Designing a nanobody against a Staphylococcus restriction endonuclease subunit S

The surface that this nanobody covers is made of helices and an adjoining loop. Tyrosines, phenylalanines and aliphatic side chains account for most of it, with a few charged residues among them. It belongs to restriction endonuclease subunit S from Staphylococcus, and the sequence here may be a single domain of that protein.

Target sequence: MEFKKYLLSEISDYKTGRLNSNAAIENGKYKFFTCAPNPLTINSYSYDDDVILLAGNNANGIFHINRFNGKFDAYQRTYIIKPKFDVIDIDYLYYYLKFKLNFLRSQSIEVG

Starting nanobody sequence: EVQLVESGGGLVQAGGSLRLSCVASGITISDNIMAWYRQPPGNERDWVATIVLDRTKYADSVKGRFTVSRDNAKNTLYLQMNSLEPEDTATYYCWDALIQIWGQGTLVTVSS

This is the structural model for those sequences.
């Protein structure tokens, strides 16, 4: 997702998770953010932070964005995102990214 | 090329009102994350307000007195300043977060 990466680098700091999706544990203690529409669960965490999570595979044109503050882990293709500038409120950045993703999703479906 | 040009500054008595304009050229600002900053004489630039799409956020020192708005037809960002105080004396700048450019600034002097 070239357009999304370009916008992200200008207004946000980001990194990815490190786990395979098969690390999920049924009824686990912590959230595990993957490409699934809702987070799975897991019994350990690598992060304890106030973040935006963007589950990223543009192959199907389907993206999931979540707002979360707490202990979690993430799939290796999930972006963990924070604002680059403290004058940009993280909830406003989340609202902004949801707006831009809906636009990109619409274009991707139409172009095929 | 791409420019932001602030205007509308001047001398005003305490308790007065002033509206600043930031006209953009070379870019369309309708969706951009933008902010107002001010630099009091001999001091660093201080954040005043941020606009993200239709949402606005203000520094505590100006909340309730200042309002940011955007006119897409004129490609212009505004700062309405009411109930001005001598401490509001500064050069005011607009900033575009996506392209990270500043205007040249417009001086506001508030006399007691």
């Amino acid at each position: 997702m070239e357009f999304k990466k370009y916008l992200l680098s200008e207004i946000s700091d980001y990194k990815t998770g490190r786990l395979n999706s098969n690390a999920a544990i049924e009824n686990g203690k912590y959230k595990f953010f993957t490409c699934a529409p809702n987070p799975l669960t897991i019994n350990s965490y690598s992060y304890d932070d106030d973040v935006i999570l963007l589950a990223g595979n543009n192959a199907n044109g389907i993206f999931h964005i979540n707002r979360f503050n707490g202990k979690f882990d993430a799939y290796q293709r999930t972006y963990i995102i924070k604002p680059k500038f403290d004058v940009i409120d993280i909830d406003y950045l989340y609202y902004y990214l949801k707006f831009k993703l809906n636009f990109l999703r619409s274009q991707s479906i139409e172009v095929g | 090329e791409v420019q932001l040009v602030e205007s509308g500054g001047g001398l005003v008595q305490a308790g007065g009102s002033l509206r600043l304009s930031c006209v953009a050229s070379g870019i369309t600002i309708s969706d951009n994350i933008m902010a107002w900053y001010r630099q009091p004489p001999g001091n660093e630039r201080d954040w005043v307000a941020t606009i993200v799409l239709d949402r606005t956020k203000y520094a505590d020192s100006v909340k309730g007195r200042f309002t940011v708005s955007r006119d897409n037809a004129k490609n212009t960002l505004y700062l309405q300043m009411n109930s001005l105080e001598p401490e509001d004396t500064a050069t005011y700048y607009c900033w575009d977060a996506l392209i990270q450019i500043w205007g040249q600034g417009t001086l506001v002097t508030v006399s007691s």

Every structure and effect described here is computed, and nothing rests on a binding measurement. Residues are numbered sequentially along each chain, not by an antibody scheme. Each step makes one or two substitutions in the template, the best design so far, and is compared with it. Substituted residues always belong to the binder, and the partners they contact belong to the target.

1. Problem. Trp95 in CDR3 rests against target Phe85. What follows from changing Trp95 to Leu? Solution. The result is a large predicted loss, and the starting design remains the template. The variant cannot be placed reliably on the target. Leucine is still hydrophobic, so the likely lesson is that this position needs the size or flat face of the indole ring.

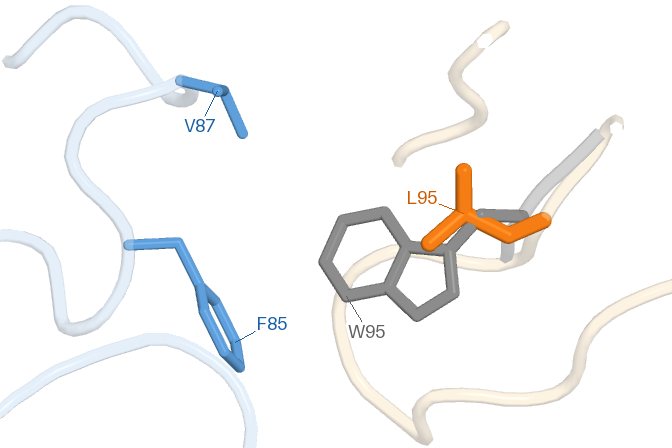
Trp95 to Leu is laid onto the template's pose near target Phe85 and Val87, with the old side chain gray, the new one orange and target residues blue. In every panel, a dashed line is a polar contact in that particular model; the discussion ignores those that don't recur across predictions.

2. Problem. Thr56 in CDR2 hydrogen-bonds through its backbone to target Tyr92. Does changing Thr56 to Ser matter? Solution. Predicted binding is about the same, and the template keeps threonine. Serine makes the same bond, while elsewhere binder Asp31 picks up a contact with target Phe99. A bond made by the main chain presumably has little need of threonine's methyl group.

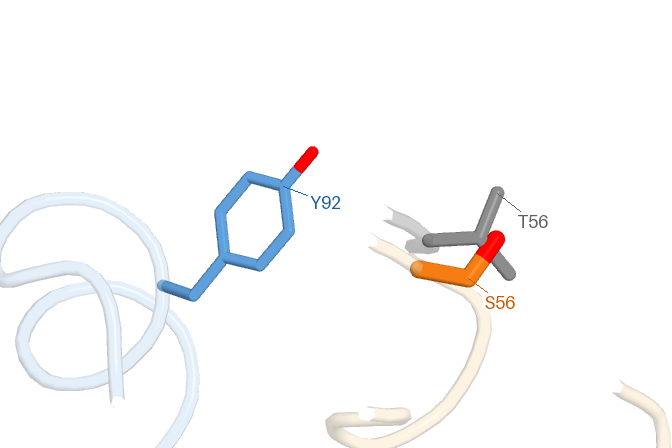
Thr56 to Ser is shown beside target Tyr92.

3. Problem. In CDR3, Ala97 only grazes target Glu10, Ile11 and Ile88, and Leu98 lies against Ile11. How does the design fare with Ala97 to Val and Leu98 to Pro? Solution. The pair is predicted to impair binding and is dropped. No trustworthy model of the complex emerges. Valine may crowd the site or proline may distort the loop, but this step cannot separate the two.

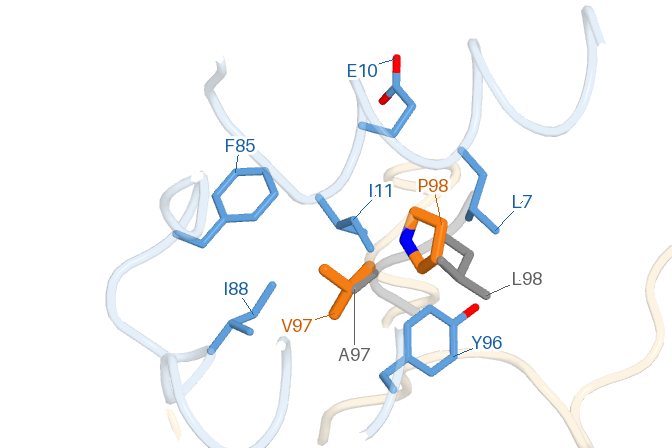
Ala97 to Val and Leu98 to Pro appear with target Leu7, Glu10, Ile11, Phe85, Ile88 and Tyr96.

4. Problem. Val52 in CDR2 touches target Tyr92 and Tyr96. What is the effect of Val52 to Pro? Solution. A large loss is predicted, so valine stays. The variant's position on the target is uncertain. Proline is close to valine in size, but it restricts the backbone and lacks an amide hydrogen, which could disturb how CDR2 meets the tyrosines.

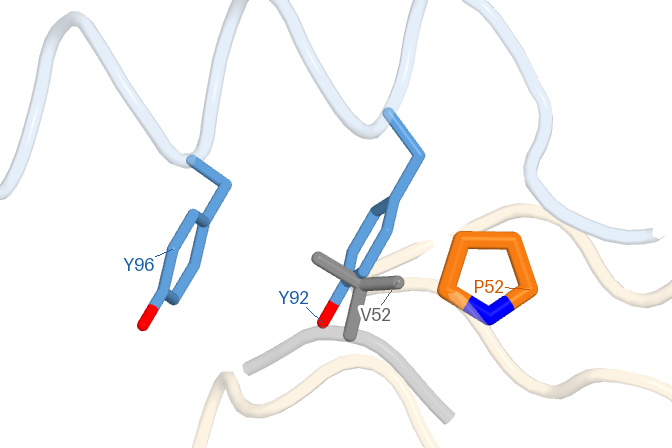
Val52 to Pro is drawn with target Tyr92 and Tyr96.

5. Problem. Asp31 in CDR1 forms a salt bridge with target Lys100, and Leu53 in CDR2 sits against target Tyr95, Tyr96 and Phe99. What do Asp31 to Leu and Leu53 to Ile do together? Solution. They leave predicted binding essentially unchanged, and neither is kept. Ile53 reaches the same aromatic residues, while Leu31 trades the salt bridge for contact with Phe99. The bridge therefore seems replaceable, although opposing effects of the two substitutions could be cancelling.

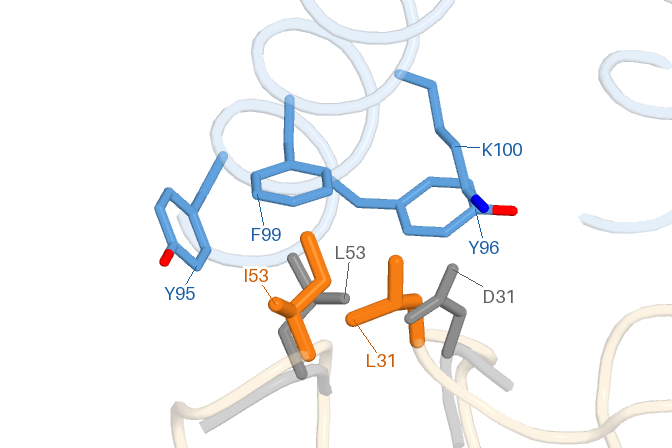
Asp31 to Leu and Leu53 to Ile are shown with target Tyr95, Tyr96, Phe99 and Lys100.

6. Problem. In CDR2, Asp54 hydrogen-bonds to target Tyr95, and Arg55 lies against target Tyr92 and Tyr95. What comes of Asp54 to Glu with Arg55 to Leu? Solution. This is a predicted gain, and the variant becomes the template. Glu54 keeps the hydrogen bond and also presses against Tyr95, while Leu55 contacts both tyrosines. Glutamate's extra methylene may add useful packing, and leucine may suit these rings without the cost of partly burying a charge. The credit belongs to the pair.

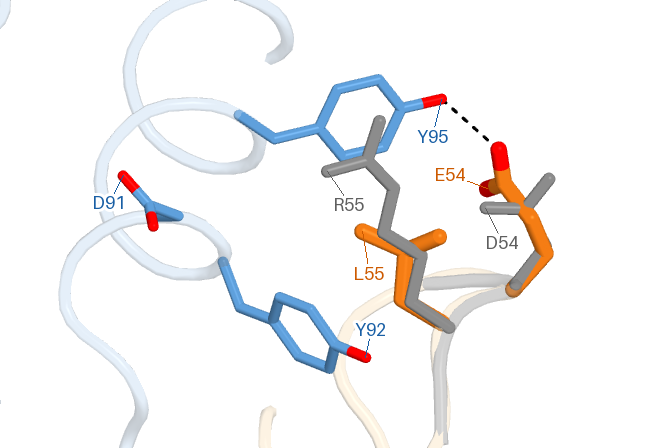
Asp54 to Glu and Arg55 to Leu appear beside target Asp91, Tyr92 and Tyr95.

7. Problem. In CDR3, Leu98 touches target Ile11, whereas Ile99 has no consistent partner. How does binding respond to Leu98 to Phe and Ile99 to Arg? Solution. The substitutions are predicted to improve binding, and both enter the template. Phe98 reaches target Leu7 and Tyr96 as well as Ile11, and binder Asp31 gains a backbone hydrogen bond to Tyr96. Arg99 lies near target Lys4, a like charge that should repel it. The ring's wider contact is thus the more plausible cause, though it is not tested alone.

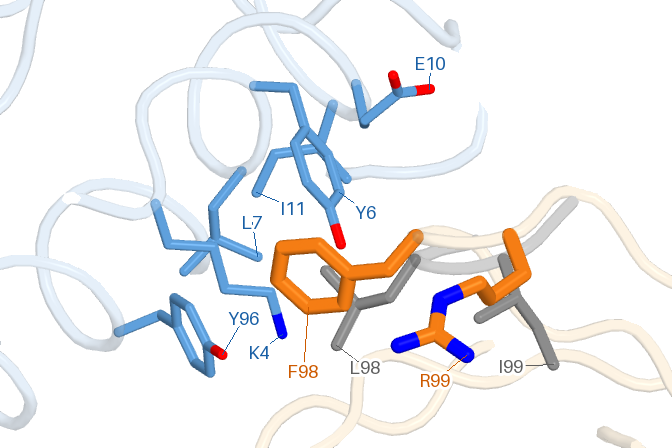
Leu98 to Phe and Ile99 to Arg are drawn with target Lys4, Tyr6, Leu7, Glu10, Ile11 and Tyr96.

8. Problem. Leu55 contacts target Tyr92 and Tyr95, and the backbone of Thr56 bonds to Tyr92. What happens with Leu55 to Asp and Thr56 to Gln? Solution. The predicted loss is large, and the template stands. With no dependable bound structure, the new contacts are unknown. Aspartate would put a charge close to the rings without the hydrocarbon length of leucine or arginine, though glutamine may contribute too.

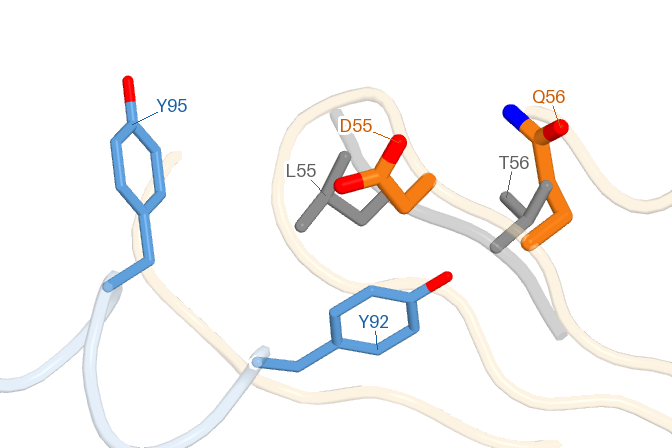
Leu55 to Asp and Thr56 to Gln are shown near target Tyr92 and Tyr95.

9. Problem. Asn32 in CDR1 makes no lasting contact with the target. What does Asn32 to Asp do? Solution. The prediction hardly moves, and asparagine is retained. Asp32 also finds no steady partner, which probably explains why the added charge matters so little. The backbone bond from binder Asp31 to target Tyr96 disappears without an evident cost.

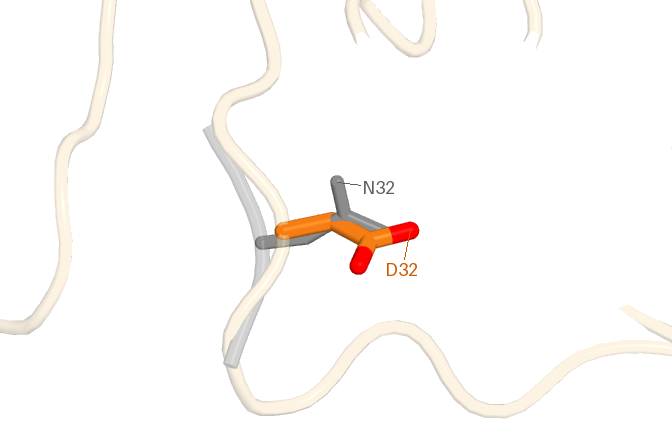
Asn32 to Asp is shown with no target residue close enough to draw.

10. Problem. Trp95 and Gln100 in CDR3 both touch target Phe85, and Gln100 also hydrogen-bonds to the backbone and side chain of target Glu10. What results from Trp95 to Val with Gln100 to Phe? Solution. The pair is predicted to impair binding severely and is discarded. The model settles on no convincing arrangement. As in step 1, a smaller aliphatic residue replaces the indole, which may be explanation enough, but phenylalanine also gives up glutamine's hydrogen-bonding amide.

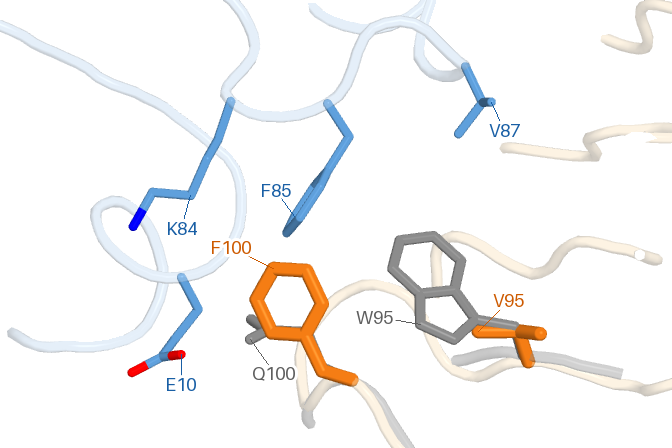
Trp95 to Val and Gln100 to Phe are laid onto the template's pose near target Glu10, Lys84, Phe85 and Val87.

11. Problem. Thr50 in CDR2 hydrogen-bonds to the backbone of target Val87, and Leu55 rests on target Tyr92 and Tyr95. How do Thr50 to Ser and Leu55 to Ile fare? Solution. Conservative as they look, they bring a large predicted loss, and neither is carried forward. No reliable contacts are available to explain it. Serine may hold its hydroxyl less firmly in place, or isoleucine's branch near the backbone may fit poorly where leucine and arginine are accepted.

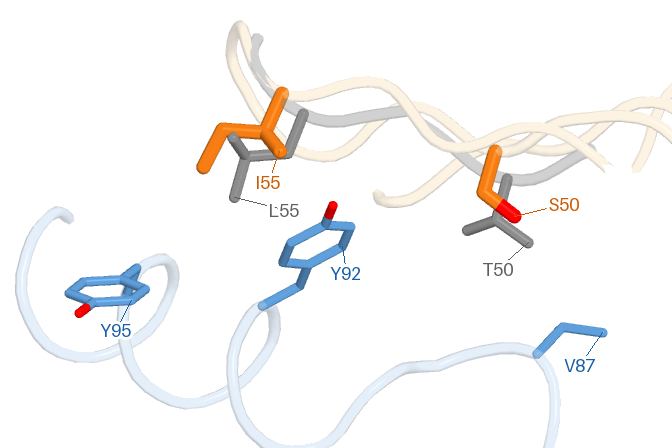
Thr50 to Ser and Leu55 to Ile appear with target Val87, Tyr92 and Tyr95.

12. Problem. In CDR1, Asp31 pairs with target Lys100 and bonds through its backbone to Tyr96, while Ile33 touches target Ile88 and Tyr96. What is the effect of Asp31 to Gln and Ile33 to Ala? Solution. A large predicted loss leaves the template as it is. The binding geometry becomes uncertain. Since step 5 gives up the salt bridge with little net effect, suspicion falls on the loss of Ile33's hydrophobic bulk, although neither substitution is isolated.

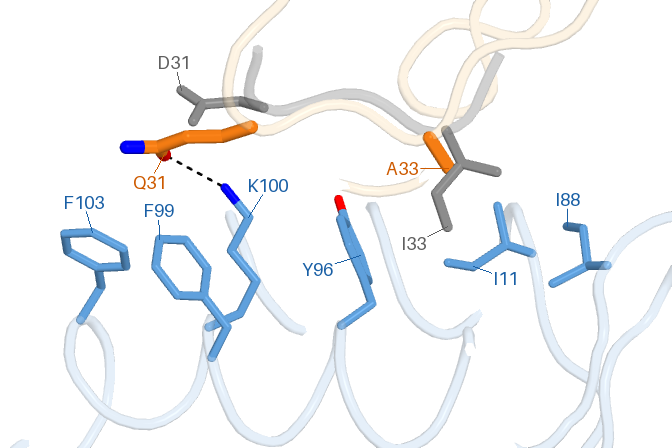
Asp31 to Gln and Ile33 to Ala are drawn with target Ile11, Ile88, Tyr96, Phe99, Lys100 and Phe103.

13. Problem. Leu53 contacts target Tyr95, Tyr96 and Phe99, while Lys57, also in CDR2, forms a salt bridge with target Asp89 and leans on Tyr92. What follows from Leu53 to Tyr and Lys57 to Arg? Solution. Together they are predicted to impair binding greatly, and both are set aside. Tyr53 touches the same aromatic residues, and Arg57 still contacts Asp89 and Tyr92 but makes no salt bridge. The lost ion pair and an awkwardly large ring could each contribute.

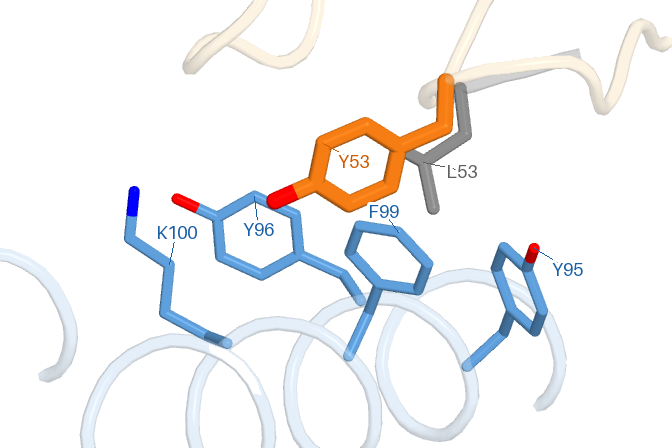
Leu53 to Tyr is shown with target Tyr95, Tyr96, Phe99 and Lys100.

14. Problem. Ile33 sits against target Ile88 and Tyr96. How does the design respond to Ile33 to Tyr? Solution. This substitution alone gives a large predicted loss, so isoleucine remains. The nanobody can no longer be positioned with confidence. Taken with the alanine in step 12, this suggests a snug hydrophobic space suited to a medium-sized side chain.

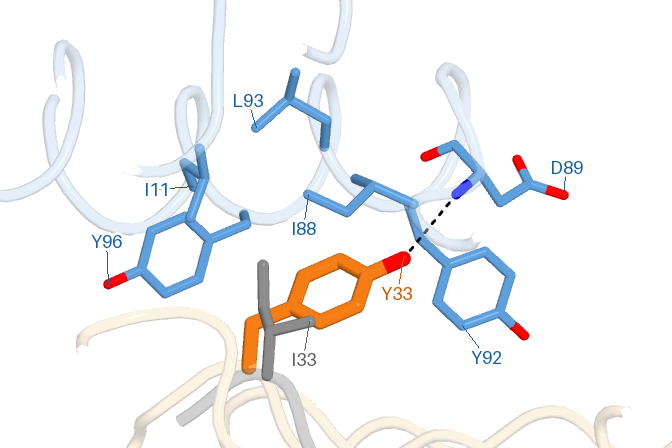
Ile33 to Tyr appears among target Ile11, Ile88, Asp89, Tyr92, Leu93 and Tyr96.

15. Problem. Leu53 faces target Tyr95, Tyr96 and Phe99. What does Leu53 to Phe do by itself? Solution. It is predicted to impair binding, and the template keeps leucine. Phe53 has the same partners, so the contacts alone do not explain the loss. Alongside steps 5 and 13, it suggests that a compact aliphatic group fits this aromatic cluster better than a rigid ring does.

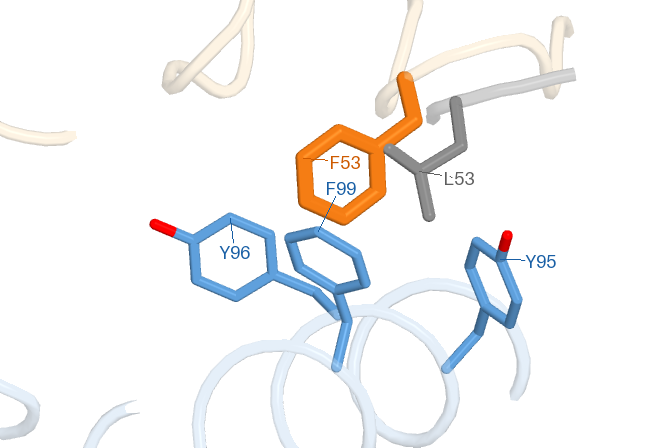
Leu53 to Phe is drawn beside target Tyr95, Tyr96 and Phe99.

16. Problem. Phe98 in CDR3 touches target Leu7, Ile11 and Tyr96. What comes of Phe98 to His? Solution. A gain is predicted, and histidine joins the template. His98 loses the Leu7 contact but stays against Ile11 and Tyr96, and it adds a hydrogen bond to Tyr96. The imidazole probably keeps the advantage of a flat ring while offering the tyrosine a polar partner.

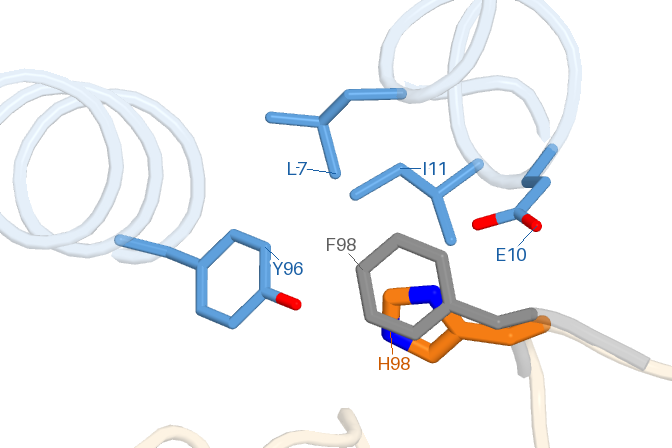
Phe98 to His is shown with target Leu7, Glu10, Ile11 and Tyr96.

17. Problem. Leu53 still contacts target Tyr95, Tyr96 and Phe99, while Gln100 bonds to the backbone of target Glu10 and touches Phe85. What happens with Leu53 to Phe and Gln100 to Arg? Solution. The outcome is a large predicted loss, and the template is unchanged. No credible complex is obtained. Phe53 alone gives a milder loss in step 15, on the previous template, so arginine may add harm by disrupting the bond to Glu10.

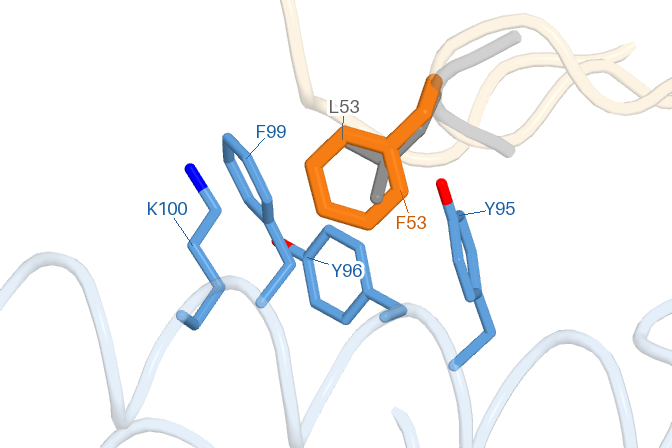
Leu53 to Phe is laid onto the template's pose near target Tyr95, Tyr96, Phe99 and Lys100.

The best design is the template from step 16, which carries Asp54 to Glu, Arg55 to Leu, Leu98 to His and Ile99 to Arg. It shows a large predicted gain over the start, and its interface is modelled with moderate confidence.

Final sequence: EVQLVESGGGLVQAGGSLRLSCVASGITISDNIMAWYRQPPGNERDWVATIVLELTKYADSVKGRFTVSRDNAKNTLYLQMNSLEPEDTATYYCWDAHRQIWGQGTLVTVSS

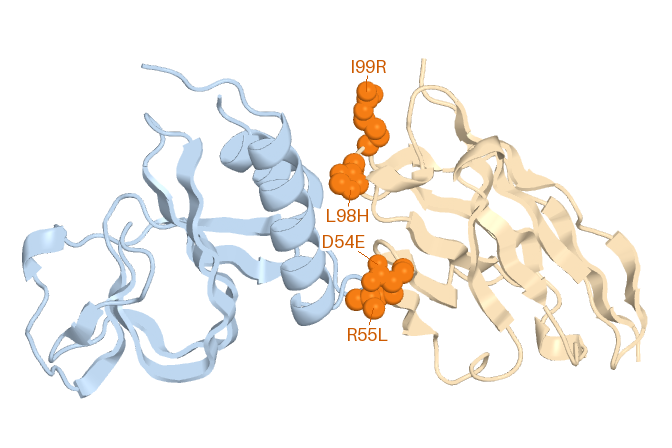
The final complex is shown with the target pale blue, the binder pale orange and the side chains that differ from the start as orange spheres.

The predictions favor a binder that meets target Tyr92, Tyr95, Tyr96 and Phe99 with medium-sized aliphatic side chains, here Ile33, Val52, Leu53 and Leu55. In CDR3 they favor the large ring of Trp95 against target Phe85, and at position 98 a ring that can both pack and hydrogen-bond, as histidine does with target Tyr96. Polar links complete the modelled interface: binder Thr50 to the Val87 backbone, Glu54 to target Tyr95, Lys57 to Asp89, and Gln100 to the Glu10 backbone. These positions change only in pairs, so their individual worth is uncertain. Binder positions 31, 32 and 56 each accept at least one substitution with little predicted effect.

The predictions argue against shrinking binder Trp95, putting proline at 52, or placing aromatic rings at 33 or 53. With less certainty, because the evidence comes from paired substitutions, they also disfavor alanine at 33, aspartate or isoleucine at 55, proline at 98, and replacing Thr50, Lys57 or Gln100.